Designing a minibinder against the Xanthomonas hydrolase TatD

The surface of Xanthomonas TatD covered by this 81-residue minibinder is a patchwork of helices and loops, with exposed leucine, proline and phenylalanine side chains among charged and polar ones. All structures and outcomes here were computed, and none was confirmed by experiment.

Target sequence: MHCHLDLYPDPGVEVERAGRSGAYVLSVTTTPSAWIKTRELASRYPRIKTALGLHPQLAGERIRELSLFDRLLPEARYVGEVGLDGGSDCREFWSRQVEVFHHVLKSCADQGGRILTIHSRNAATEVMDSLDQHKGFGVAILHWFSGTKRELARAIEMDCWFSVGSAMVSGAKGRELVKLMPPERVLTETDGPFAKLRGRALAPAQCSEVVQHLSQTWSVSTEVAAEQVVKNLRELVSL

Starting binder: QYPEEDLEDFKFVLRVLAAALAAGDLHPGSGGAEAISNPKAVRKRFRLVRKYPEFREHLRRFLRNQWGFSEADFEELVRPQ

The two are predicted to dock like this:
């Protein structure tokens, strides 16, 4: 579900492959300026949705694009990638990240809510605090959640959704977190194109490794695990 | 495989370049990384392009296929200082 079509070396090829597969794909964007071009790439395929984003790592450099974000938001049902990055290399811009994220949340709430895919590396508590401060923002999908088990319990209580990829389930911490996620709130992701750089599959819709892990975690067949993820996705898009 | 820190640094470089290209702050023929608002941070991380052939190839194809960079434009952008 979660991928970065604007960062692929040949996005036209990947759009055609995803479109022919029939899979539902959420293509996040790095900045509002990237949204128009990225949406045009996928415009022929209704099952490929393009999210309007302003990545927290770019908040300091691209905060001036918030006015463009607000102009495009009426045309976007999905928002992402947005959020906070608490990594040591990102702390320099922390106040601007918070300003951007709170602006995004307020704008979403003012316009009746959106479905958000959210970055929370080393900042899960702060992301959840921000969500609590902006009632009406919509629905939160925590992309590649890497917080503590206590932070995960809070996210579950807040009715967050989770997108889980192969990189997440390859590590012991990620597998422990996935065990604790309610199956009805789990979506799958590729995080392409970066999966290729780790020696993984390249396609935006390719999630079979994750589904196999989910089947083991949930003690069901891979078919039942896949059906649960499809059901979750149908619920999400009907919101 | 790659240290996680190096992969995260490459993701950062790609996001900065993609944002500058999308905004029109960077284009083929702009010269080196000086055309963007944070060129020192990007140039510092271009060591990864020299260190890992897969990172170099990804960036080369991204710039060529999405943004029309020639080989000369690419080499000028990633040239060490």
């Amino acid at each position: 579900m979660h991928c970065h079509l604007d960062l692929y070396p040949d996005p036209g090829v990947e759009v055609e492959r995803a479109g022919r597969s029939g899979a539902y794909v959420l293509s996040v964007t790095t900045t509002p300026s990237a949204w128009i071009k990225t949406r045009e790439l996928a415009s022929r395929y209704p099952r490929i949705k393009t999210a309007l984003g302003l990545h927290p790592q770019l908040a300091g450099e691209r905060i001036r694009e918030l006015s463009l974000f607000d102009r495009l938001l009426p045309e976007a049902r999905y928002v992402g990638e947005v959020g906070l990055d608490g990594g040591s290399d990102c702390r320099e811009f922390w106040s601007r990240q918070v300003e951007v994220f709170h602006h995004v949340l307020k704008s979403c709430a003012d316009q009746g809510g959106r479905i958000l895919t959210i970055h929370s590396r080393n900042a899960a508590t702060e992301v959840m605090d921000s969500l609590d401060q902006h009632k009406g923002f919509g629905v939160a999908i925590l992309h590649w959640f890497s917080g503590t088990k206590r932070e995960l319990a809070r996210a579950i209580e807040m009715d967050c959704w989770f997108s889980v990829g192969s990189a997440m389930v390859s590590g012991a911490k990620g597998r422990e977190l996935v065990k604790l996620m309610p199956p009805e709130r789990v979506l799958t992701e590729t995080d392409g194109p970066f999966a290729k750089l780790r020696g993984r599959a390249l396609a935006p819709a390719q999630c079979s490794e994750v589904v196999q892990h989910l089947s083991q975690t949930w003690s069901v067949s891979t078919e039942v695990a896949a059906e649960q993820v499809v059901k979750n996705l149908r619920e999400l898009v009907s919101l | 495989q790659y240290p996680e820190e190096d992969l995260e640094d490459f993701k950062f470089v790609l996001r900065v370049l993609a944002a500058a290209l999308a905004a029109g702050d960077l284009h083929p023929g702009s010269g080196g990384a000086e055309a963007i608002s944070n060129p020192k941070a990007v140039r510092k991380r271009f060591r990864l392009v020299r260190k890992y052939p897969e990172f170099r190839e990804h960036l080369r194809r991204f710039l060529r296929n999405q943004w029309g960079f020639s080989e000369a434009d690419f080499e000028e952008l990633v040239r060490p200082q």

At the start, binder helix 1 ran from target L197 and F194, past H55 and Q57, to S33 and A34. Helix 3 lay mainly along the target stretch from D6 to P11. Each variant was made from, and compared with, the best design so far, called the incumbent. Changes always refer to the binder.

1. A23S/Y52D was expected to reduce affinity sharply. Binder A23 in helix 1 had only grazed target S33, R62 and E65, and loop residue Y52 had no consistent partner on the target. The variant could not be placed reliably, and these sparse contacts did not explain why.

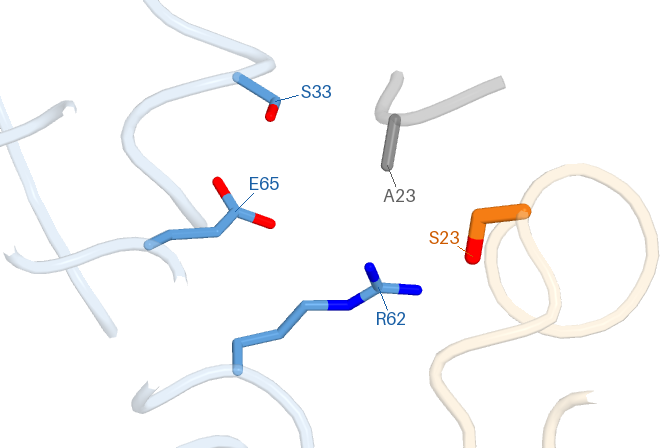
A23S laid onto the incumbent's pose near target S33, R62 and E65, with the old side chain gray, the new one orange and target residues blue. Each close-up shows one of several predicted models, with close polar atoms joined by dashes; the description keeps to bonds found in a majority of the models.

2. L7G/E54I was expected to be a much weaker binder. Binder L7 had rested against target L197 and R198, while E54 only brushed L197. No dependable pose emerged. Glycine removes a nonpolar side chain and loosens helices, making L7G the likelier cause, although it was not tried alone.

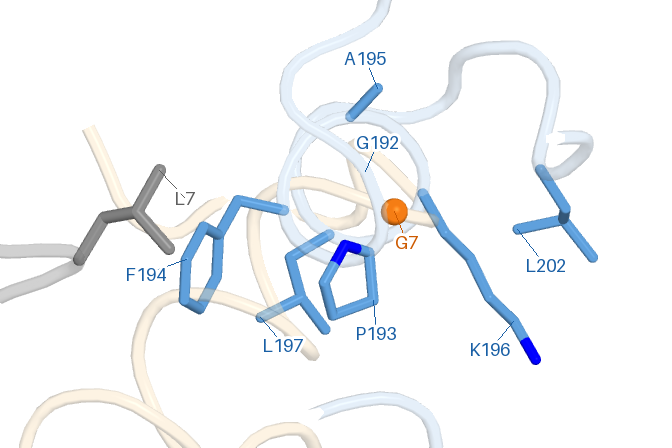
L7G superimposed on the incumbent's pose, near target P193, F194 and L197.

3. L7V/K11Y/F12P was inferior by the score. The shorter valine gave up target L197 and R198 and just reached F194. Binder Y11 stayed against F194 and hydrogen-bonded to its backbone, but lost lysine's salt bridge to target D191. Proline may also have strained helix 1, so any of the three could have contributed.

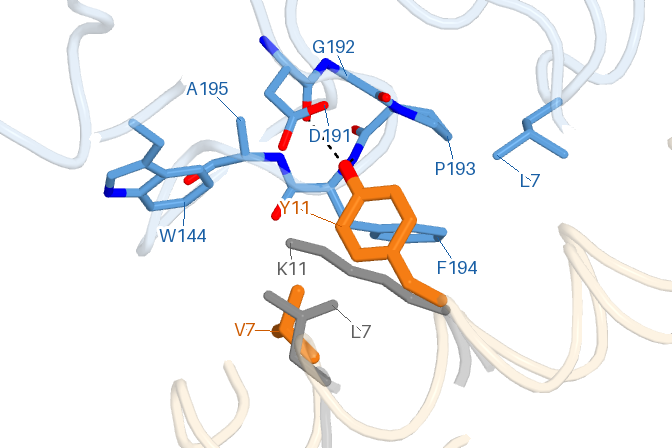
K11Y and L7V beside target W144, D191 and F194.

4. N65I/E76R was expected to enhance affinity and became the incumbent. In helix 3, binder N65 had hydrogen-bonded to the backbone of target P9, whereas isoleucine packed against P9 and D10. Binder position 76 made no lasting target contact before or after. The gain therefore probably came from covering the proline ring with a nonpolar side chain, though a charge effect of E76R remained possible.

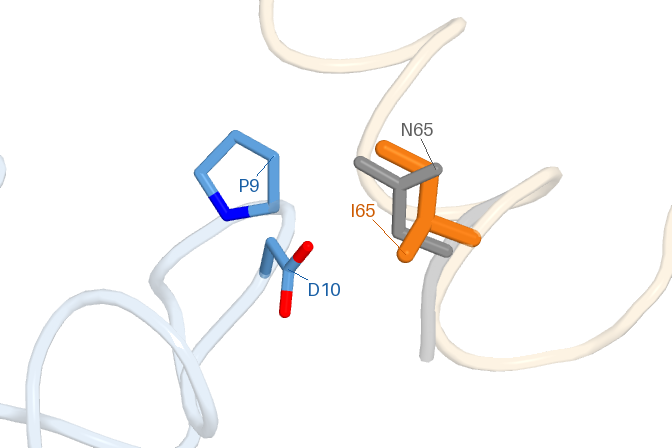
N65I with target P9 and D10.

5. E8D/F12V was expected to leave affinity about the same and was not kept. Binder D8 formed a salt bridge with target R121, which glutamate had scarcely reached, while V12 lost most of phenylalanine's contact with target Q57. A gain and a loss may have cancelled, or neither contact mattered much.

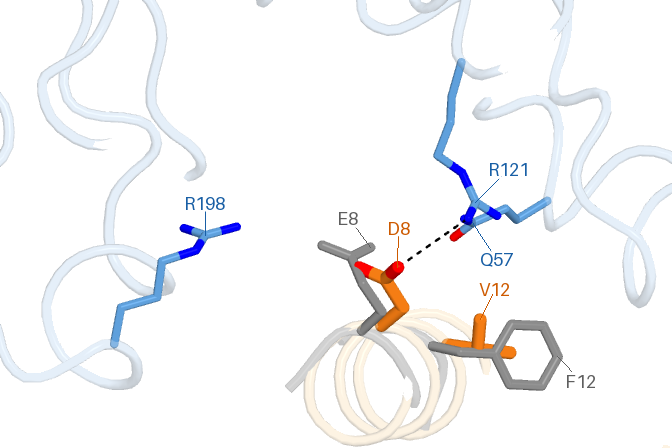
E8D and F12V with target Q57, R121 and R198.

6. K11H/F12E/H58A was expected to hurt badly. The variant had no reliable placement. In the incumbent, binder K11 paired with target D191, F12 lay against Q57, and H58 hydrogen-bonded to the backbone of target L7 while touching P9, P193 and L197. A short, mostly neutral histidine is a poor substitute in a salt bridge, and alanine has no side-chain hydrogen bond to offer, so both contact helices plausibly suffered.

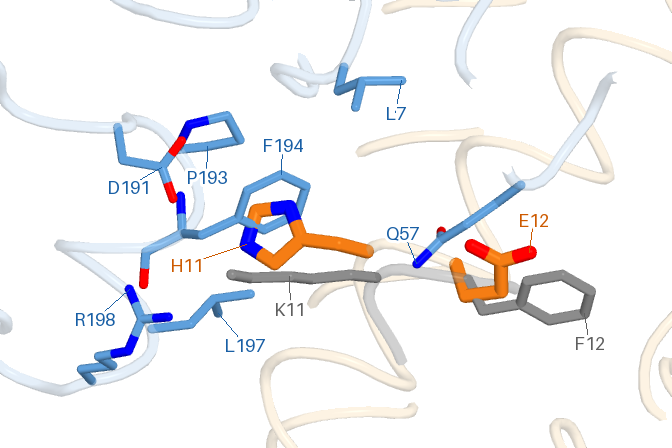
K11H and F12E laid onto the incumbent's pose, near target Q57, D191 and F194.

7. A23S/F62M was roughly level by the score, so the incumbent stayed. Binder S23 added a hydrogen bond to target R62, and M62 covered target L7 and P9 as phenylalanine had, suggesting that another nonpolar side chain could serve there. Since A23S was tolerated here, Y52D became the likelier culprit in variant 1, perhaps through the binder's own fold.

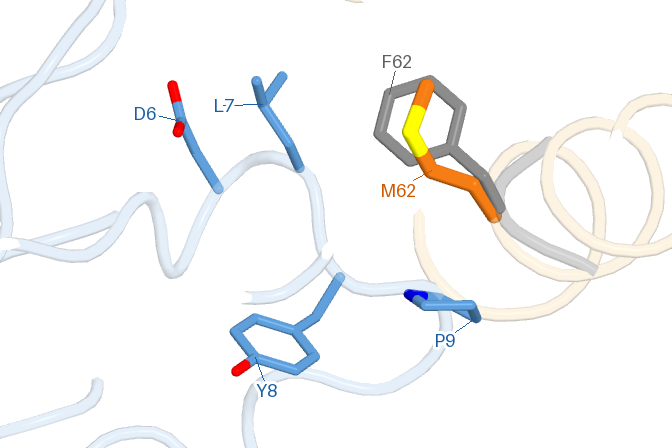
F62M against target D6, L7, Y8 and P9.

8. A large loss of affinity was expected from L7N/R15K/E54I. Binder R15 had lain against target T30 and H55 and hydrogen-bonded to H55 and Q57, an arrangement that lysine might not sustain without arginine's flat, multi-donor tip. L7N also put a polar group where leucine had met target L197. With no trustworthy pose and three changes, the blame could not be divided.

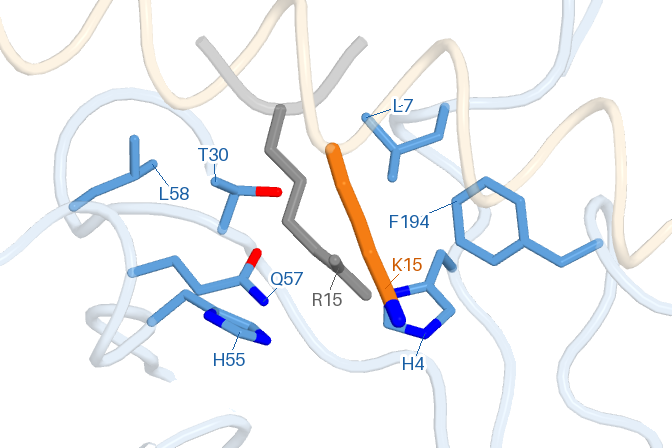
R15K overlaid on the incumbent's pose, among target T30, H55, Q57 and L58.

9. A22Y/D25E was expected to be a stronger binder, and both changes were carried forward. Binder A22 had touched only target S33 and A34, and tyrosine extended that contact to D6 and K37, apparently filling unused room. Binder E25 kept the salt bridge to target R62 but lost the one to R64. The pair won even though binder Q66 lost two hydrogen bonds to the target backbone.

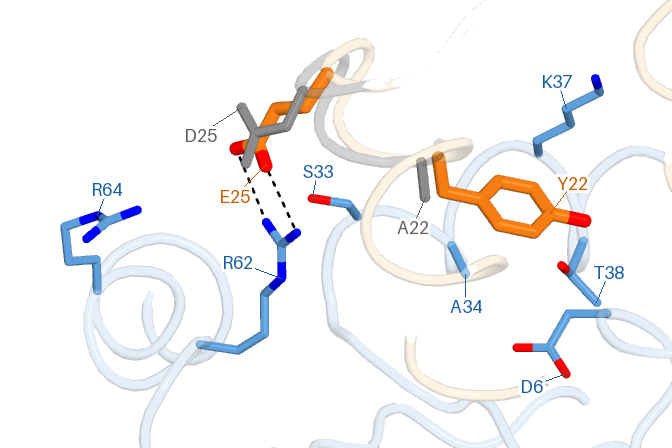
A22Y and D25E with target D6, S33, A34, K37, R62 and R64.

10. V16R/A19W was far inferior by the score. Binder V16 had sat against target L58, and A19 against R62. The variant's placement was too uncertain to read contacts from. Two much larger side chains on one helical face may have crowded the interface, and the new arginine may have been repelled by target R62.

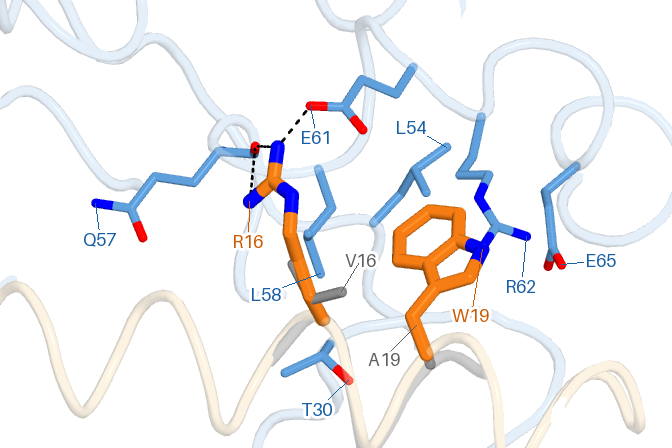
A19W and V16R near target L58, E61 and R62.

11. Y2F/A19S/H58Y was expected to help and took over as the incumbent. Binder F2 settled onto target L197, which tyrosine had only skimmed. S19 stayed small while adding a hydrogen bond to target R62. Y58 kept the bond to the backbone of target L7 and touched L197 as well as P9 and P193. Each change was a plausible contributor, but none was isolated.

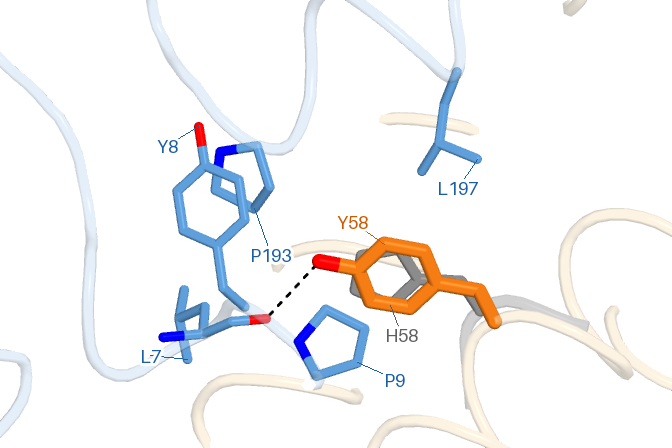
H58Y among target L7, P9, P193 and L197.

12. The double reversion Y22A/Y58H was expected to reduce affinity greatly. Binder H58 reached the same target residues as Y58, whereas A22 lost target D6 and K37, which pointed toward position 22. Elsewhere, the incumbent's helix 2 had engaged target D89 through a hydrogen bond from K40 to its backbone and a salt bridge from K44. Both disappeared, and binder R45 paired with D89 instead.

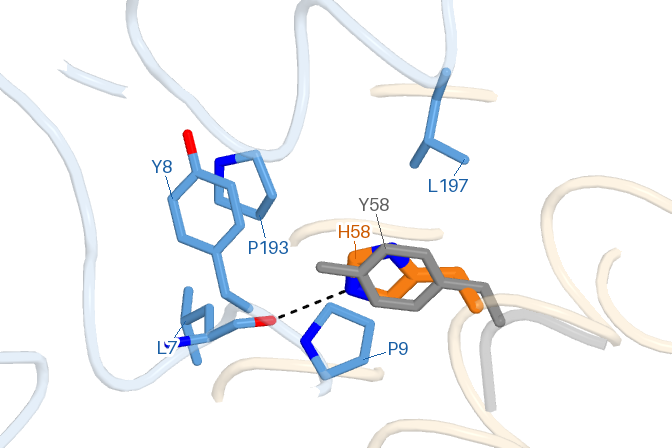
Y58H with target L7, P9, P193 and L197.

13. Y22H/A23L was expected to be a far weaker binder. Histidine retained target S33, A34 and K37 but did not reach D6, while leucine gained contact with target R62 and E65. Binder K40 and K44 again let go of target D89. The smaller ring may have been inadequate, or leucine may have been ill suited to its two charged neighbours.

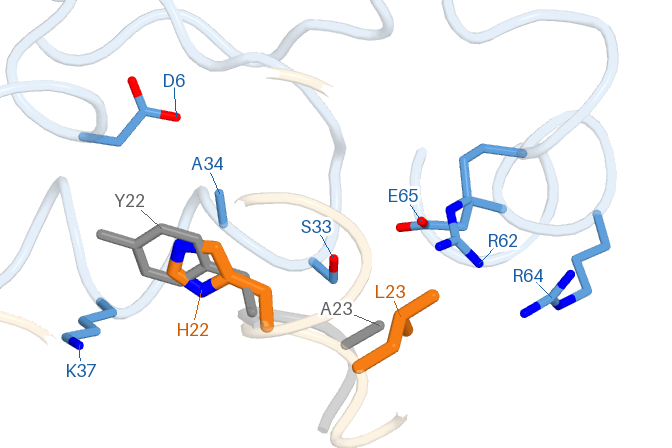
Y22H and A23L near target D6, S33, K37, R62 and E65.

14. A23S/I65V was expected to hurt. Binder S23 again hydrogen-bonded to target R62, and V65 still touched target P9 and D10, but the K40 and K44 links to target D89 were lost. Given the tolerance of serine in variant 7, thinner coverage of P9 by the smaller valine was a reasonable, if unproven, explanation.

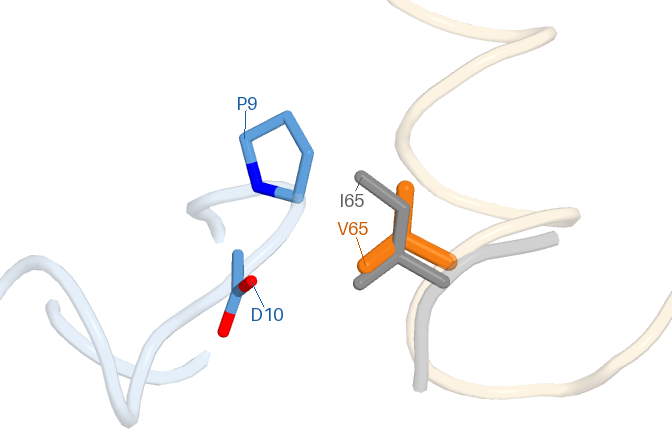
I65V beside target P9 and D10.

15. F12M/F62Y came out inferior by the score. Binder M12 maintained contact with target Q57, and Y62 kept target L7, Y8 and P9 while adding a hydrogen bond to the backbone of D6. These local contacts did not explain the decline. The cost of stripping water from a hydroxyl may have played a part, as may the renewed loss of the K40 and K44 links to target D89.

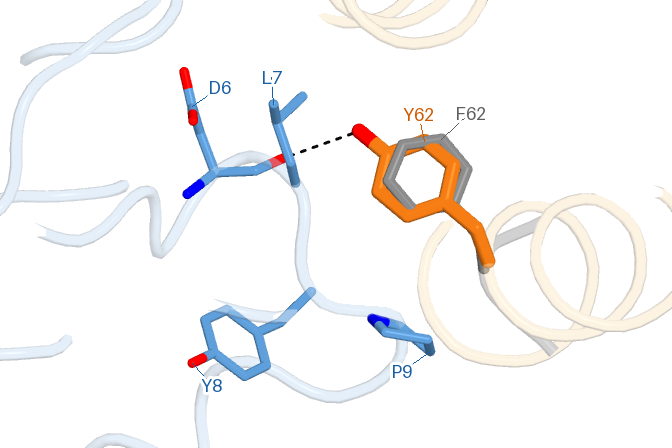
F62Y alongside target D6, L7, Y8 and P9.

16. F2W/Y22T/F55W was expected to reduce affinity severely. Both binder phenylalanines had lain against target L197. W2 shifted to target K196 and G199, and W55 made no stable target contact, so larger rings did not bring better coverage. T22 reached only target S33 and A34. Packing was thus lost at two separate sites, and either could have accounted for the result.

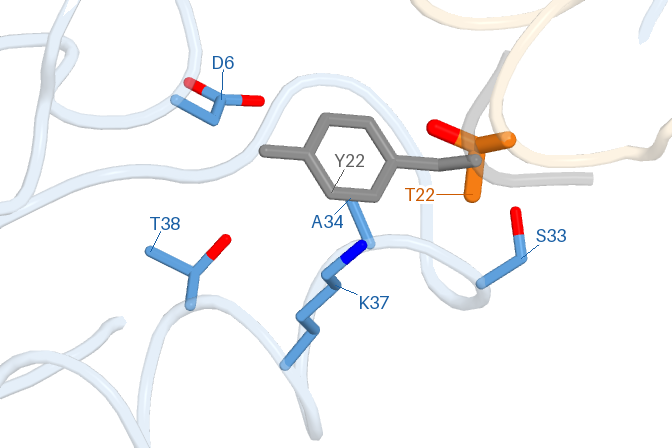
Y22T with target D6, S33, A34 and K37.

17. F12K/V16W was expected to be a weaker binder. Binder K12 stayed against target Q57 and formed a salt bridge with D89, but it also sat near the positive target R121, and binder K40 and K44 lost their hold on D89. W16, for all its bulk, only grazed target L58 and E61, as valine had. The new salt bridge probably just replaced existing links while adding repulsion.

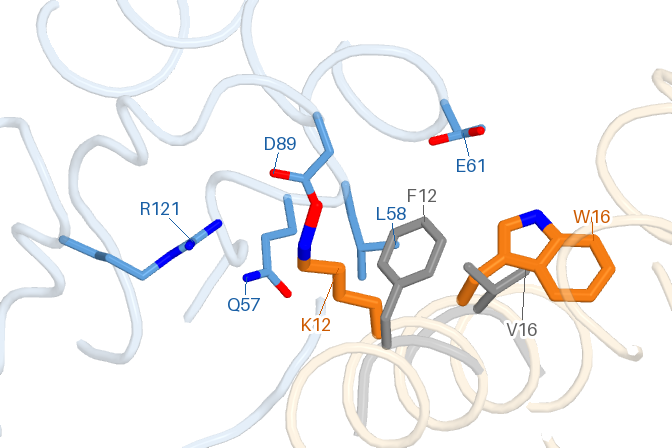
F12K and V16W among target Q57, L58, E61, D89 and R121.

The best design overall was variant 11, which carried Y2F/A19S/A22Y/D25E/H58Y/N65I/E76R. It was far superior to the start by the score, and its interface was predicted with confidence.

Final binder: QFPEEDLEDFKFVLRVLASALYAGELHPGSGGAEAISNPKAVRKRFRLVRKYPEFREYLRRFLRIQWGFSEADFERLVRPQ

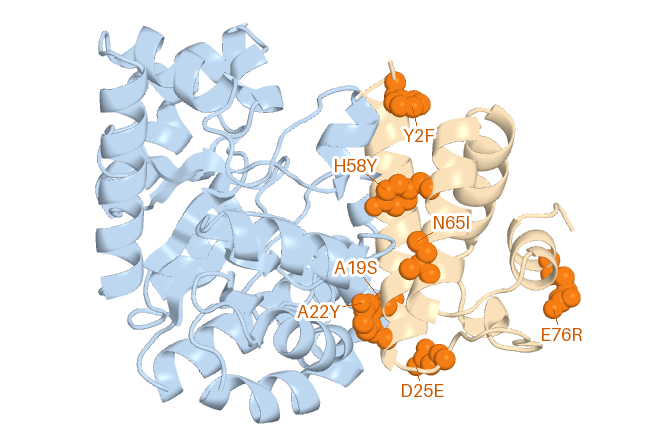
The final complex, with the target pale blue, the binder pale orange and side chains that differ from the start as orange spheres.

Against this target, the predictions favored well-fitted nonpolar coverage of two patches. Binder F2, L7, F10 and F55 surrounded target L197, with L14 on nearby F194, while binder Y58, F62 and I65 covered the region around target P9. Methionine appeared acceptable at binder position 62. Tyrosine was favored at position 22, where it spanned target D6, S33, A34 and K37. Every variant that replaced it fared much worse, although always with other changes present.

The favored polar contacts paired binder K11 with target D191, R15 with target H55 and Q57, a small S19 and an acidic E25 with target R62, and K40 and K44 with target D89. Those two lysines were never changed, so their importance was only inferred.

With the caution that changes always came in groups, the predictions argued against shortening binder L7 or I65, replacing K11 or R15, and putting glycine or proline into helix 1. They also disfavored bulky residues at 16, 19 and 23, tryptophan at 2 and 55, and aspartate at 52. An extra hydrogen bond or salt bridge did not reliably improve predicted affinity, whereas every accepted variant extended the packing of a nonpolar or aromatic side chain.